The target is Immunity protein 51 from Agromyces: MAVFDESANDSTSYPPCVLHDARGESGQVFLAFSETAYTTLGALGYPTDGHAMRSFVIAAREHAGLDGEPDNIVYEAEFDQCFLIIDDLAAADTTASVISRAFDDPSTLERIASAATEHSR
The starting design is a nanobody, numbered sequentially along its chain: QVQLQESGGGLVQSGGSLRLSCAASRNVDSFLGMGWYRQAPGNQRELVASINFHDLKKYVDSVKGRFTISRDIAENTVYLQMNSLNPEDTAVYYCKGLLVEGRRRHRYWGKGTQVTVSS

A model of the two together, with the target as the first chain:
Amino acid sequence: MAVFDESANDSTSYPPCVLHDARGESGQVFLAFSETAYTTLGALGYPTDGHAMRSFVIAAREHAGLDGEPDNIVYEAEFDQCFLIIDDLAAADTTASVISRAFDDPSTLERIASAATEHSR
Amino acid sequence: QVQLQESGGGLVQSGGSLRLSCAASRNVDSFLGMGWYRQAPGNQRELVASINFHDLKKYVDSVKGRFTISRDIAENTVYLQMNSLNPEDTAVYYCKGLLVEGRRRHRYWGKGTQVTVSS
Repeated sequence: MAVFDESANDSTSYPPCVLHDARGESGQVFLAFSETAYTTLGALGYPTDGHAMRSFVIAAREHAGLDGEPDNIVYEAEFDQCFLIIDDLAAADTTASVISRAFDDPSTLERIASAATEHSR
Repeated sequence: QVQLQESGGGLVQSGGSLRLSCAASRNVDSFLGMGWYRQAPGNQRELVASINFHDLKKYVDSVKGRFTISRDIAENTVYLQMNSLNPEDTAVYYCKGLLVEGRRRHRYWGKGTQVTVSS
């Protein structure tokens, strides 16, 4: 279990997502976000706290036609950031890919952030 | 099971510096995230700074440029360097850690250390 071990982190396959594959230990994959994820959303006027990021990820998955809160993903929203705890690599890769593609397209990113704002209540 | 213990608090004059330490009874690289919170009398506990498993550091706006969070895996400790302190920084400072084991999520808090900044 090496949570702070940066050598085990994948920050390059799906920016701005950071994946930590703990399947050899806990059976799970952890997903977090780089600072640029939060600052990019903040530049659009979207909140940058962990609960807001949870809402964003739910909306991003739904935008891609996926269940926003499937049984194999646990959202852990802290005051300042959100972590995803994911039971399998396929779900982690899919979620990270959806988010990464959204951040590559400003109009898609804004639409998802707007949808997340409308449902964050 | 897991214990977090803060140290380094005290009384300091405005403009001074302090370094807080949070010693963990479990490797600090086992936490998804760790952070410092503070609570002044009559206020809610608020985030000050955090660091996650990818060394992403976040700060509340009021401390940016003055405070630095860091970790030392060999010492099993997370630090908060506090520079240019002012009386509004007076509070009890708490260390928090988020540990995930399987589907269980554990939030651990230290007992706190008092920081008092005199004018």
Every structure and binding effect described here is a computed prediction; none of these nanobodies has been made or tested.

The first candidate combines K96P + R105Y, both in CDR3. In the starting design, which serves as the first baseline, K96 forms a salt bridge with target E78, while R105 forms one with target E76 and packs against V74, E76 and I85. The candidate is predicted to bind much worse, and the baseline stands. The new side chains cannot be placed with confidence. A likely reason is lost charge pairing, since neither proline nor tyrosine can replace a basic side chain opposite glutamates.

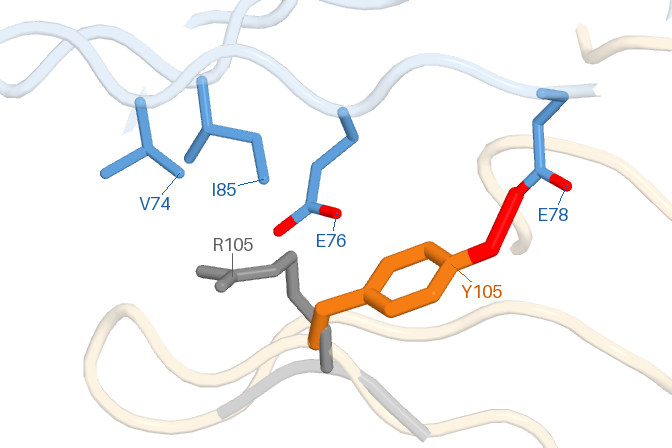
R105Y near target residues V74, E76, E78 and I85, with the old side chain in gray, the new one in orange and the target in blue. Only one of the repeated predictions is pictured each time, with dashes for its possible hydrogen bonds; the text follows the consensus of the predictions, so the two can differ.

The next candidate carries F53L + R107S. F53, in CDR2, packs against target F4, N9, V18, H20, F30, A32 and F83, and its backbone hydrogen-bonds to N9. R107, in CDR3, forms salt bridges with target E76 and E78. Predicted binding is greatly reduced, so the baseline is kept. No reliable placement emerges for either new residue. Leucine is nonpolar but lacks the aromatic ring, and serine carries no charge for the glutamates; either loss could plausibly contribute.

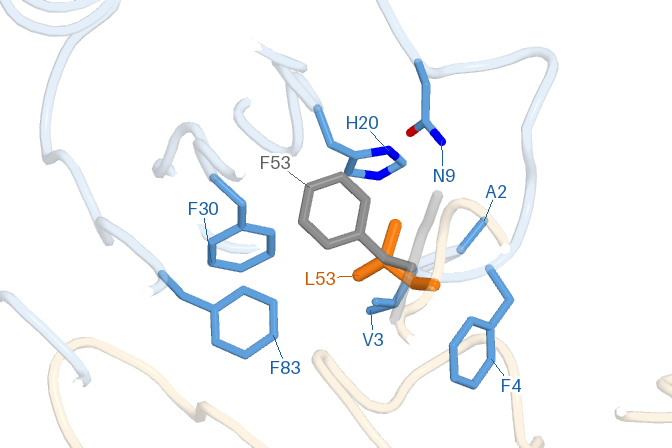
F53L, laid onto the baseline's pose, near target residues A2, V3, F4, N9, H20, F30 and F83.

G33W + L56K follows. G33, in CDR1, only grazes target F83, whereas L56, in CDR2, packs against target E35. This pair is predicted to be strongly deleterious, and the baseline is unchanged. The model does not settle on a trustworthy position for W33 or K56, so the contacts cannot explain the result. Tryptophan is far bulkier than glycine, and crowding at position 33 is one possibility.

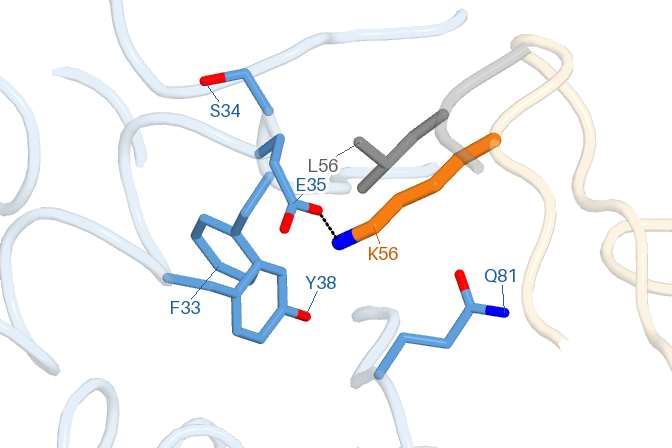
L56K near target residues F33, S34, E35, Y38 and Q81.

Another candidate joins S30T + G102S. S30, in CDR1, lightly touches target M1, V3 and F4; G102, in CDR3, makes a backbone hydrogen bond to target Q28. The pair is predicted to be neutral, and the baseline is retained. T30 has no lasting contact with the target, and S102 merely brushes S26. The backbone pairing between D29 and target F4 also disappears, while L32 reaches I85 and R103 reaches Q28. These gains may offset the losses.

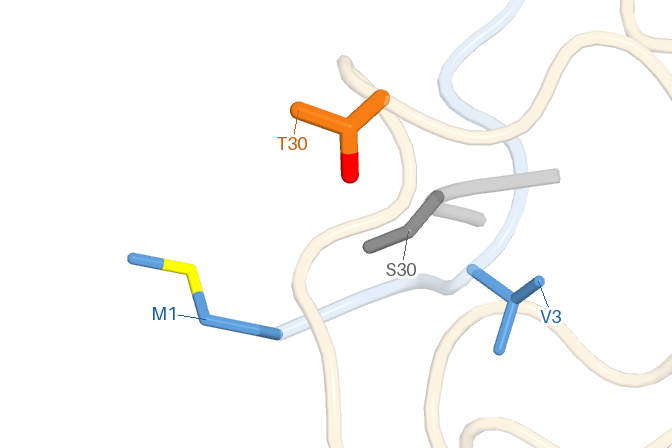
S30T near target residues M1 and V3.

D29E + L32I changes two CDR1 positions. D29 pairs backbone to backbone with target F4, and L32 packs against target F30 and F83. The candidate is predicted to bind worse, leaving the baseline in place. I32 keeps both of its predecessor's contacts, but E29 loses the pairing with F4 and only skims A2 and V3. The longer acidic side chain may fit less well there. Still, the same pairing vanishes in the preceding candidate without a predicted cost, so its loss is not a full explanation.

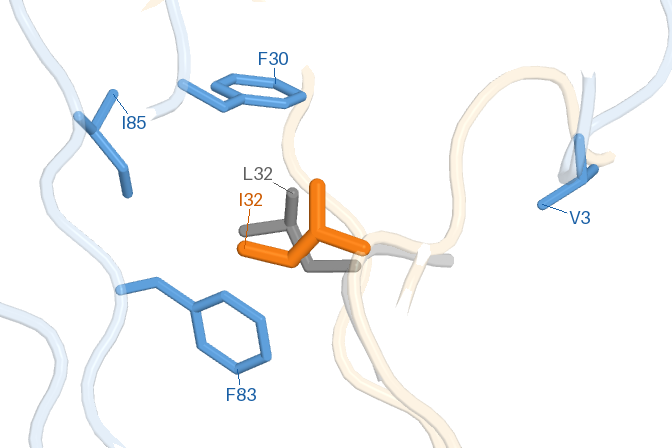
L32I near target residues V3, F30, F83 and I85.

In CDR3, V100I + G102N replaces a valine that packs against target F30 and I85 and a glycine whose backbone hydrogen-bonds to target Q28. Predicted affinity decreases, and the baseline remains. I100 holds the same two contacts, while N102 loses the bond to Q28 and barely meets S26. R103 now packs against Q28, but the pairing of D29 with F4 is gone. The contacts do not settle the cause; isoleucine's extra bulk may be slightly too much for this spot.

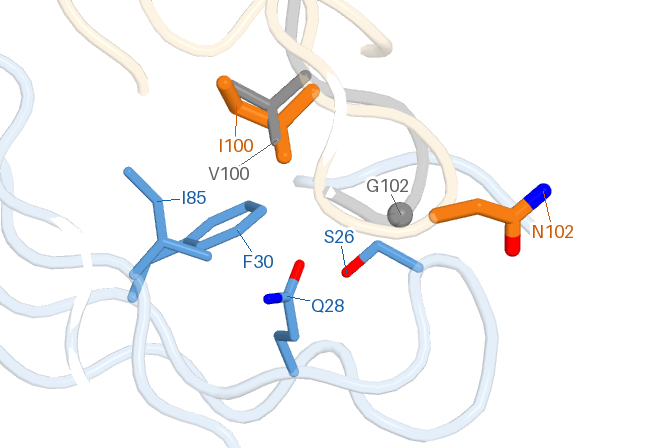
V100I and G102N near target residues S26, Q28, F30 and I85.

F53Y + V100M returns to two positions already described: F53, set among target F4, N9, V18, H20, F30, A32 and F83, and V100, resting on F30 and I85. The candidate is predicted to bind much worse, so the baseline is not replaced. Neither new side chain has a dependable modelled position. Tyrosine keeps the ring but adds a polar hydroxyl, which may sit poorly in largely nonpolar surroundings.

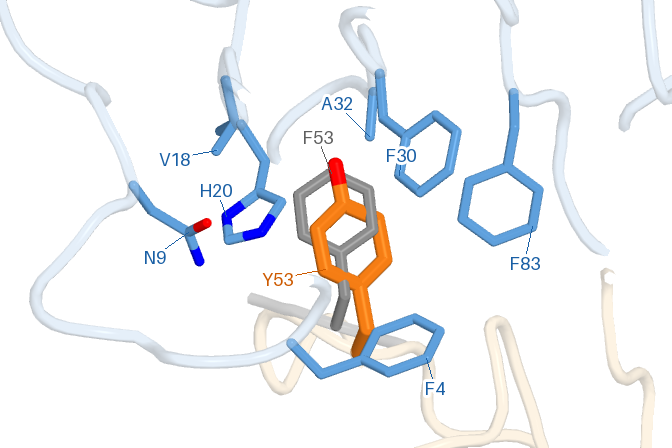
F53Y near target residues F4, N9, V18, H20, F30, A32 and F83.

S50Y + K57R alters CDR2. S50 hydrogen-bonds to target D80, while K57 has no stable contact with the target. Predicted binding is reduced, and the baseline carries on. The complex is not modelled confidently enough to locate Y50 or R57. K57R preserves the positive charge, whereas S50Y puts a large aromatic ring in place of a small polar group, so crowding at position 50 is a reasonable suspicion.

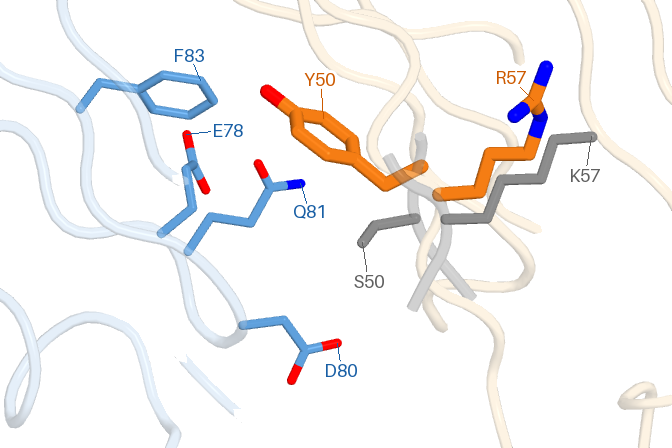
S50Y and K57R near target residues E78, D80, Q81 and F83.

S30G + S50N replaces one serine that grazes target M1, V3 and F4 and another that hydrogen-bonds to target D80. The result is predicted to be deleterious, and the baseline stays. G30 touches only V3, and lightly. N50 keeps the bond to D80 and packs against it as well. Elsewhere, L32 gains I85 and binder I73 gains F4, but D29 loses its pairing with F4 and F53 loses V18. Asparagine's larger size may disturb the surroundings, though the contacts do not prove it.

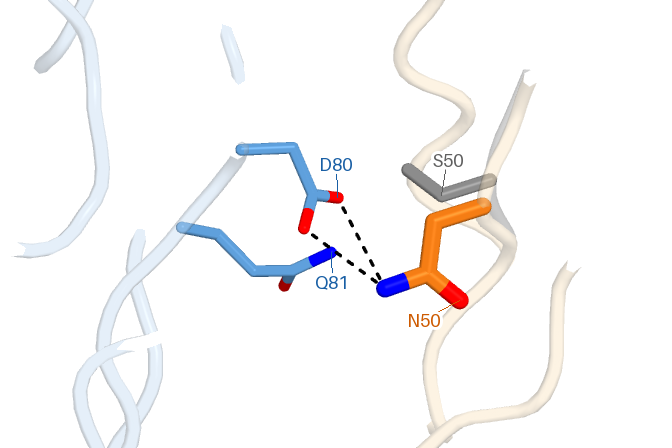
S50N near target residues D80 and Q81.

The candidate F53H + R105N affects the phenylalanine packed among F4, N9, V18, H20, F30, A32 and F83 and the arginine that pairs with target E76. It is predicted to bind much worse, and the baseline holds. Neither replacement can be positioned with any assurance. Histidine is more polar than phenylalanine, and asparagine is uncharged, so each is probably a poorer match for its surroundings.

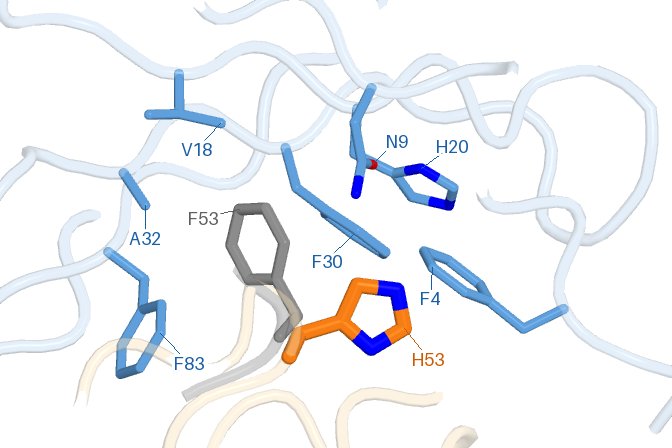
F53H near target residues F4, N9, V18, H20, F30, A32 and F83.

D29S + K58R comes next. D29 pairs through its backbone with target F4. K58, in CDR2, hydrogen-bonds to the backbone of target T48 and D80 and packs against D80. This candidate is predicted to bind better, and both replacements enter the baseline. S29 keeps the pairing with F4, and R58 keeps its two backbone partners while also packing against Y38. L99 and E101 now reach M1. Arginine retains the positive charge and offers a larger surface for the tyrosine, which may help, although the two effects are not separated.

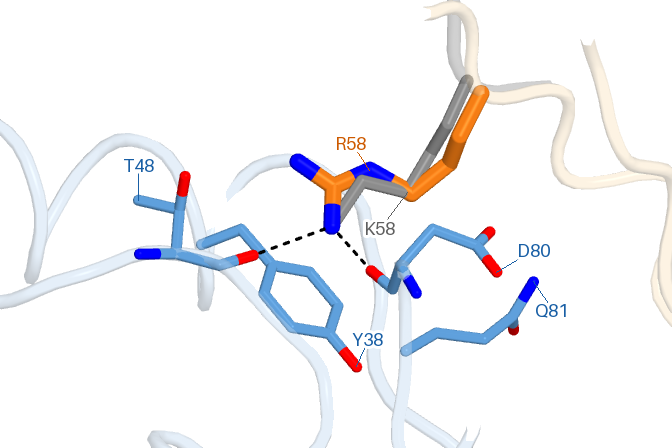
K58R near target residues Y38, T48, D80 and Q81.

S50F + R107H is tried on the new baseline, where S50 hydrogen-bonds to target D80 and R107 forms salt bridges with E76 and E78. Predicted affinity decreases, and the baseline is kept. F50 packs against F79, Q81 and F83, but H107 hardly touches the glutamates. Y37 and K96 gain F79 and R58 gains a salt bridge with D80, while L32 loses F4, L98 loses F83 and L99 loses M1. Histidine is shorter and usually less charged than arginine, a likely handicap beside two acids.

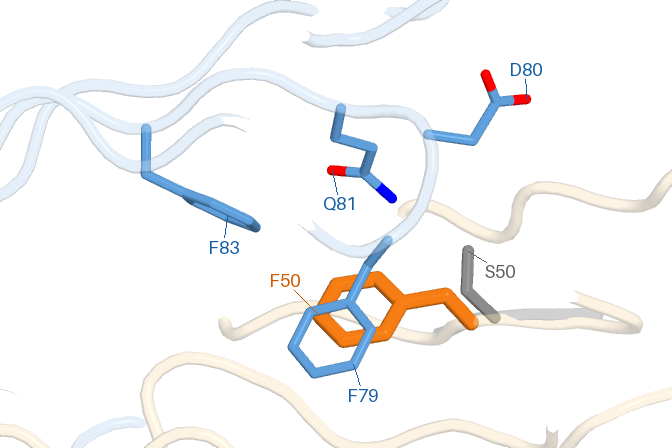
S50F near target residues F79, D80, Q81 and F83.

F53S + G102N again involves the phenylalanine surrounded by F4, N9, V18, H20, F30, A32 and F83, together with the glycine whose backbone bonds to Q28. The pair is predicted to be strongly deleterious, and the baseline does not move. The model gives no sure location for S53 or N102. Serine is small and polar, so it probably cannot fill the space that phenylalanine occupies.

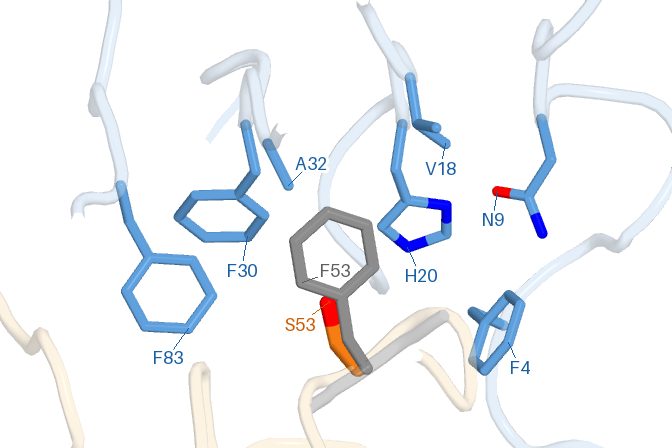
F53S near target residues F4, N9, V18, H20, F30, A32 and F83.

N52I + K57T makes two changes in CDR2. N52 hydrogen-bonds to target Q81 and packs against F83; K57 only grazes E35. Predicted binding is greatly improved, and both replacements join the baseline. I52 packs against Q81 and F83, and T57 lightly touches E35 and Q81. Y37 gains F79, and S50 exchanges its bond to D80 for packing on F79 and a hydrogen bond to that residue's backbone. F53 gives up N9 and F83. A nonpolar side chain probably suits F83 better than asparagine does, but the share due to K57T is unknown.

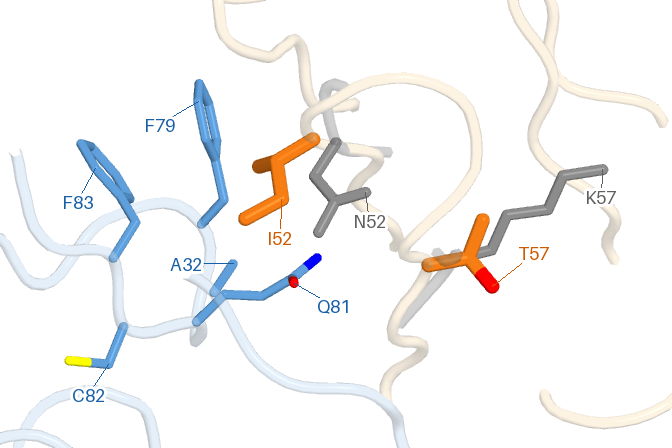
N52I and K57T near target residues A32, F79, Q81, C82 and F83.

S30F + F31V changes neighboring CDR1 residues. S30 now packs against target M1, and F31 barely meets F4. The candidate is predicted to bind worse, so the baseline persists. F30 packs against E25 instead of M1, and V31 has no steady partner. L32 and F53 both lose F4, and H54 loses D5. A large aromatic ring beside a charged glutamate is probably a poor exchange for contact with methionine.

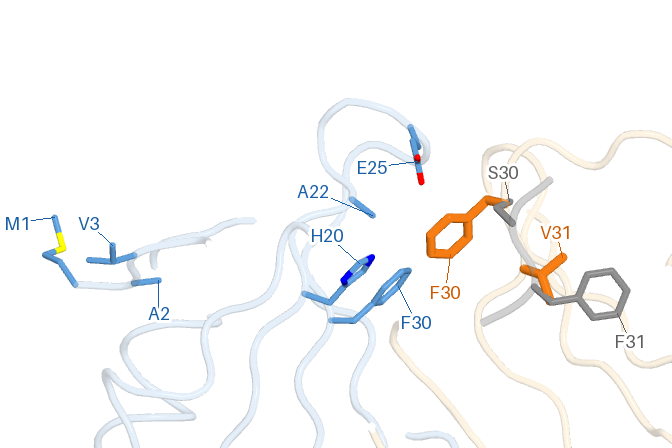
S30F and F31V near target residues M1, A2, V3, H20, A22, E25 and F30.

F31I + L98G pairs the lightly engaged F31 with L98, a CDR3 residue that packs against target E78, F79 and F83. Predicted binding is greatly reduced, and the baseline survives. Neither I31 nor G98 holds a lasting contact. R105 gains V74, but L32 loses F4, Y37 loses F79 and V100 loses F30. Glycine has no side chain to cover the two phenylalanines, which likely accounts for part of the drop.

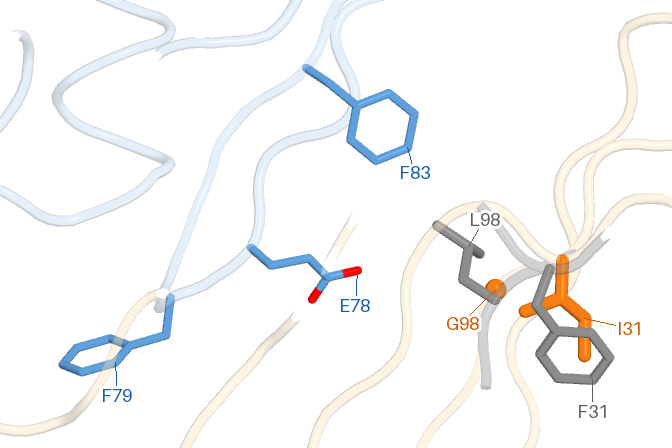
L98G and F31I near target residues E78, F79 and F83.

L56W + V100I replaces a leucine that packs against target V18, A32 and F33, with a backbone hydrogen bond to Q81, and a valine that rests on F30 and I85. The candidate is predicted to bind much worse; the baseline is unaltered. W56 meets S11, V18 and S34, while I100 repeats the valine's contacts. New hydrogen bonds link Y37 to E78, F53's backbone to N9 and D55 to N9. However, S50 loses its bond to F79, I52 loses Q81 and R58 loses T48. Tryptophan's bulk may be what upsets this region.

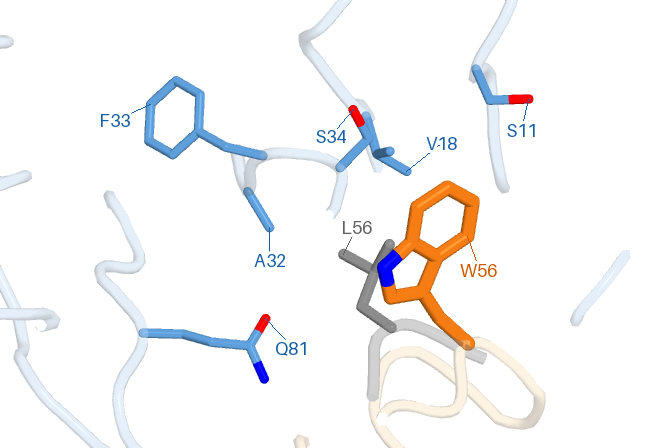
L56W near target residues S11, V18, A32, F33, S34 and Q81.

S30I + H54G follows. S30 packs against target M1, and H54, in CDR2, packs against D5 and E6. The pair is predicted to be beneficial and is carried into the baseline. I30 still packs against M1, and G54 only brushes F4 and E6. F53's backbone bonds to N9 again, and D55 hydrogen-bonds to N9 and packs against E6, though F53 loses V18. Isoleucine offers methionine a more nonpolar partner than serine, a plausible but unisolated benefit.

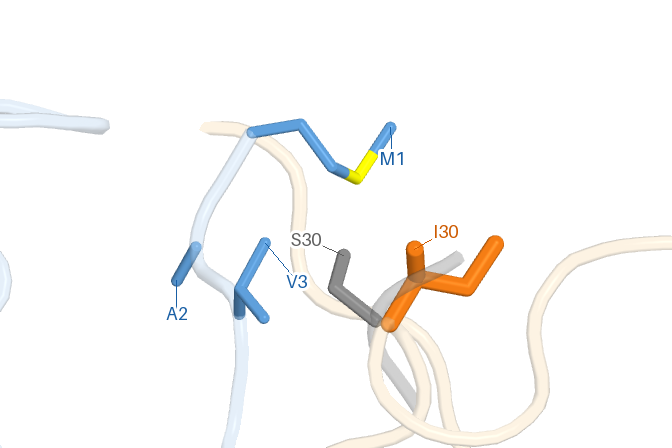
S30I near target residues M1, A2 and V3.

I52F + G54D alters CDR2 once more. I52 packs against target F79, Q81 and F83, while G54 lightly touches F4 and E6. The candidate is predicted to bind much worse, and the baseline remains. F52 keeps all three of isoleucine's contacts, and D54 hydrogen-bonds to N9 and packs against N9 and V18. F53 gains V18 and L56 gains A32 and S34, but F53's backbone and D55 both lose N9, and D55 also leaves E6. A new negative charge near acidic E6 may be unfavorable.

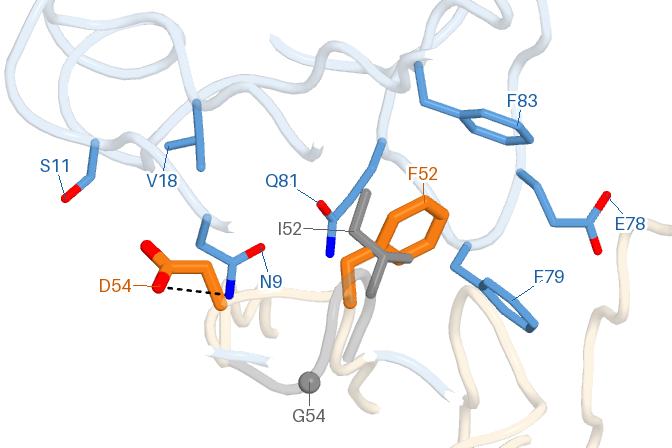
I52F and G54D near target residues N9, S11, V18, E78, F79, Q81 and F83.

The best design overall is therefore the baseline carrying D29S, S30I, N52I, H54G, K57T and K58R, and it is predicted to bind much better than the starting design: QVQLQESGGGLVQSGGSLRLSCAASRNVSIFLGMGWYRQAPGNQRELVASIIFGDLTRYVDSVKGRFTISRDIAENTVYLQMNSLNPEDTAVYYCKGLLVEGRRRHRYWGKGTQVTVSS

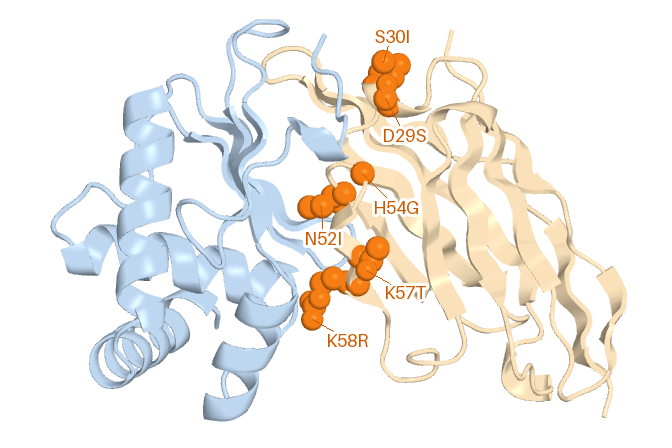
The whole final complex, with the target in pale blue, the binder in pale orange and the side chains that differ from the start as orange spheres.

The predictions favor a binder with a nonpolar center and a basic rim. At the center, position 53 calls for phenylalanine: leucine, tyrosine, histidine and serine all appear in much weaker candidates, though never alone. Position 52 favors isoleucine over asparagine against F79, Q81 and F83, while phenylalanine there belongs to a losing pair. Leucine at 98 and 56 and valine at 100 also look worth keeping. Position 50 seems to want a small side chain, since asparagine, tyrosine and phenylalanine all accompany weaker predicted binding.

Around this center, the target's acids favor positive charge. K96, R105 and R107 face E76 and E78, and every candidate that removes one of them is predicted to bind worse. R103 forms a salt bridge with D87 but is never varied. Arginine at 58 is favored over lysine, and in the final model it pairs with E35 and D80 and packs against Y38.

At the edge, serine at 29 preserves the backbone pairing with F4, and isoleucine at 30 suits M1. What to avoid is polar or undersized replacements at 53, loss of basic residues opposite the glutamates, added acid at 54, and bulk at 33, 50 or 56. Because every candidate changes two residues, these remain leanings about each position, not isolated effects.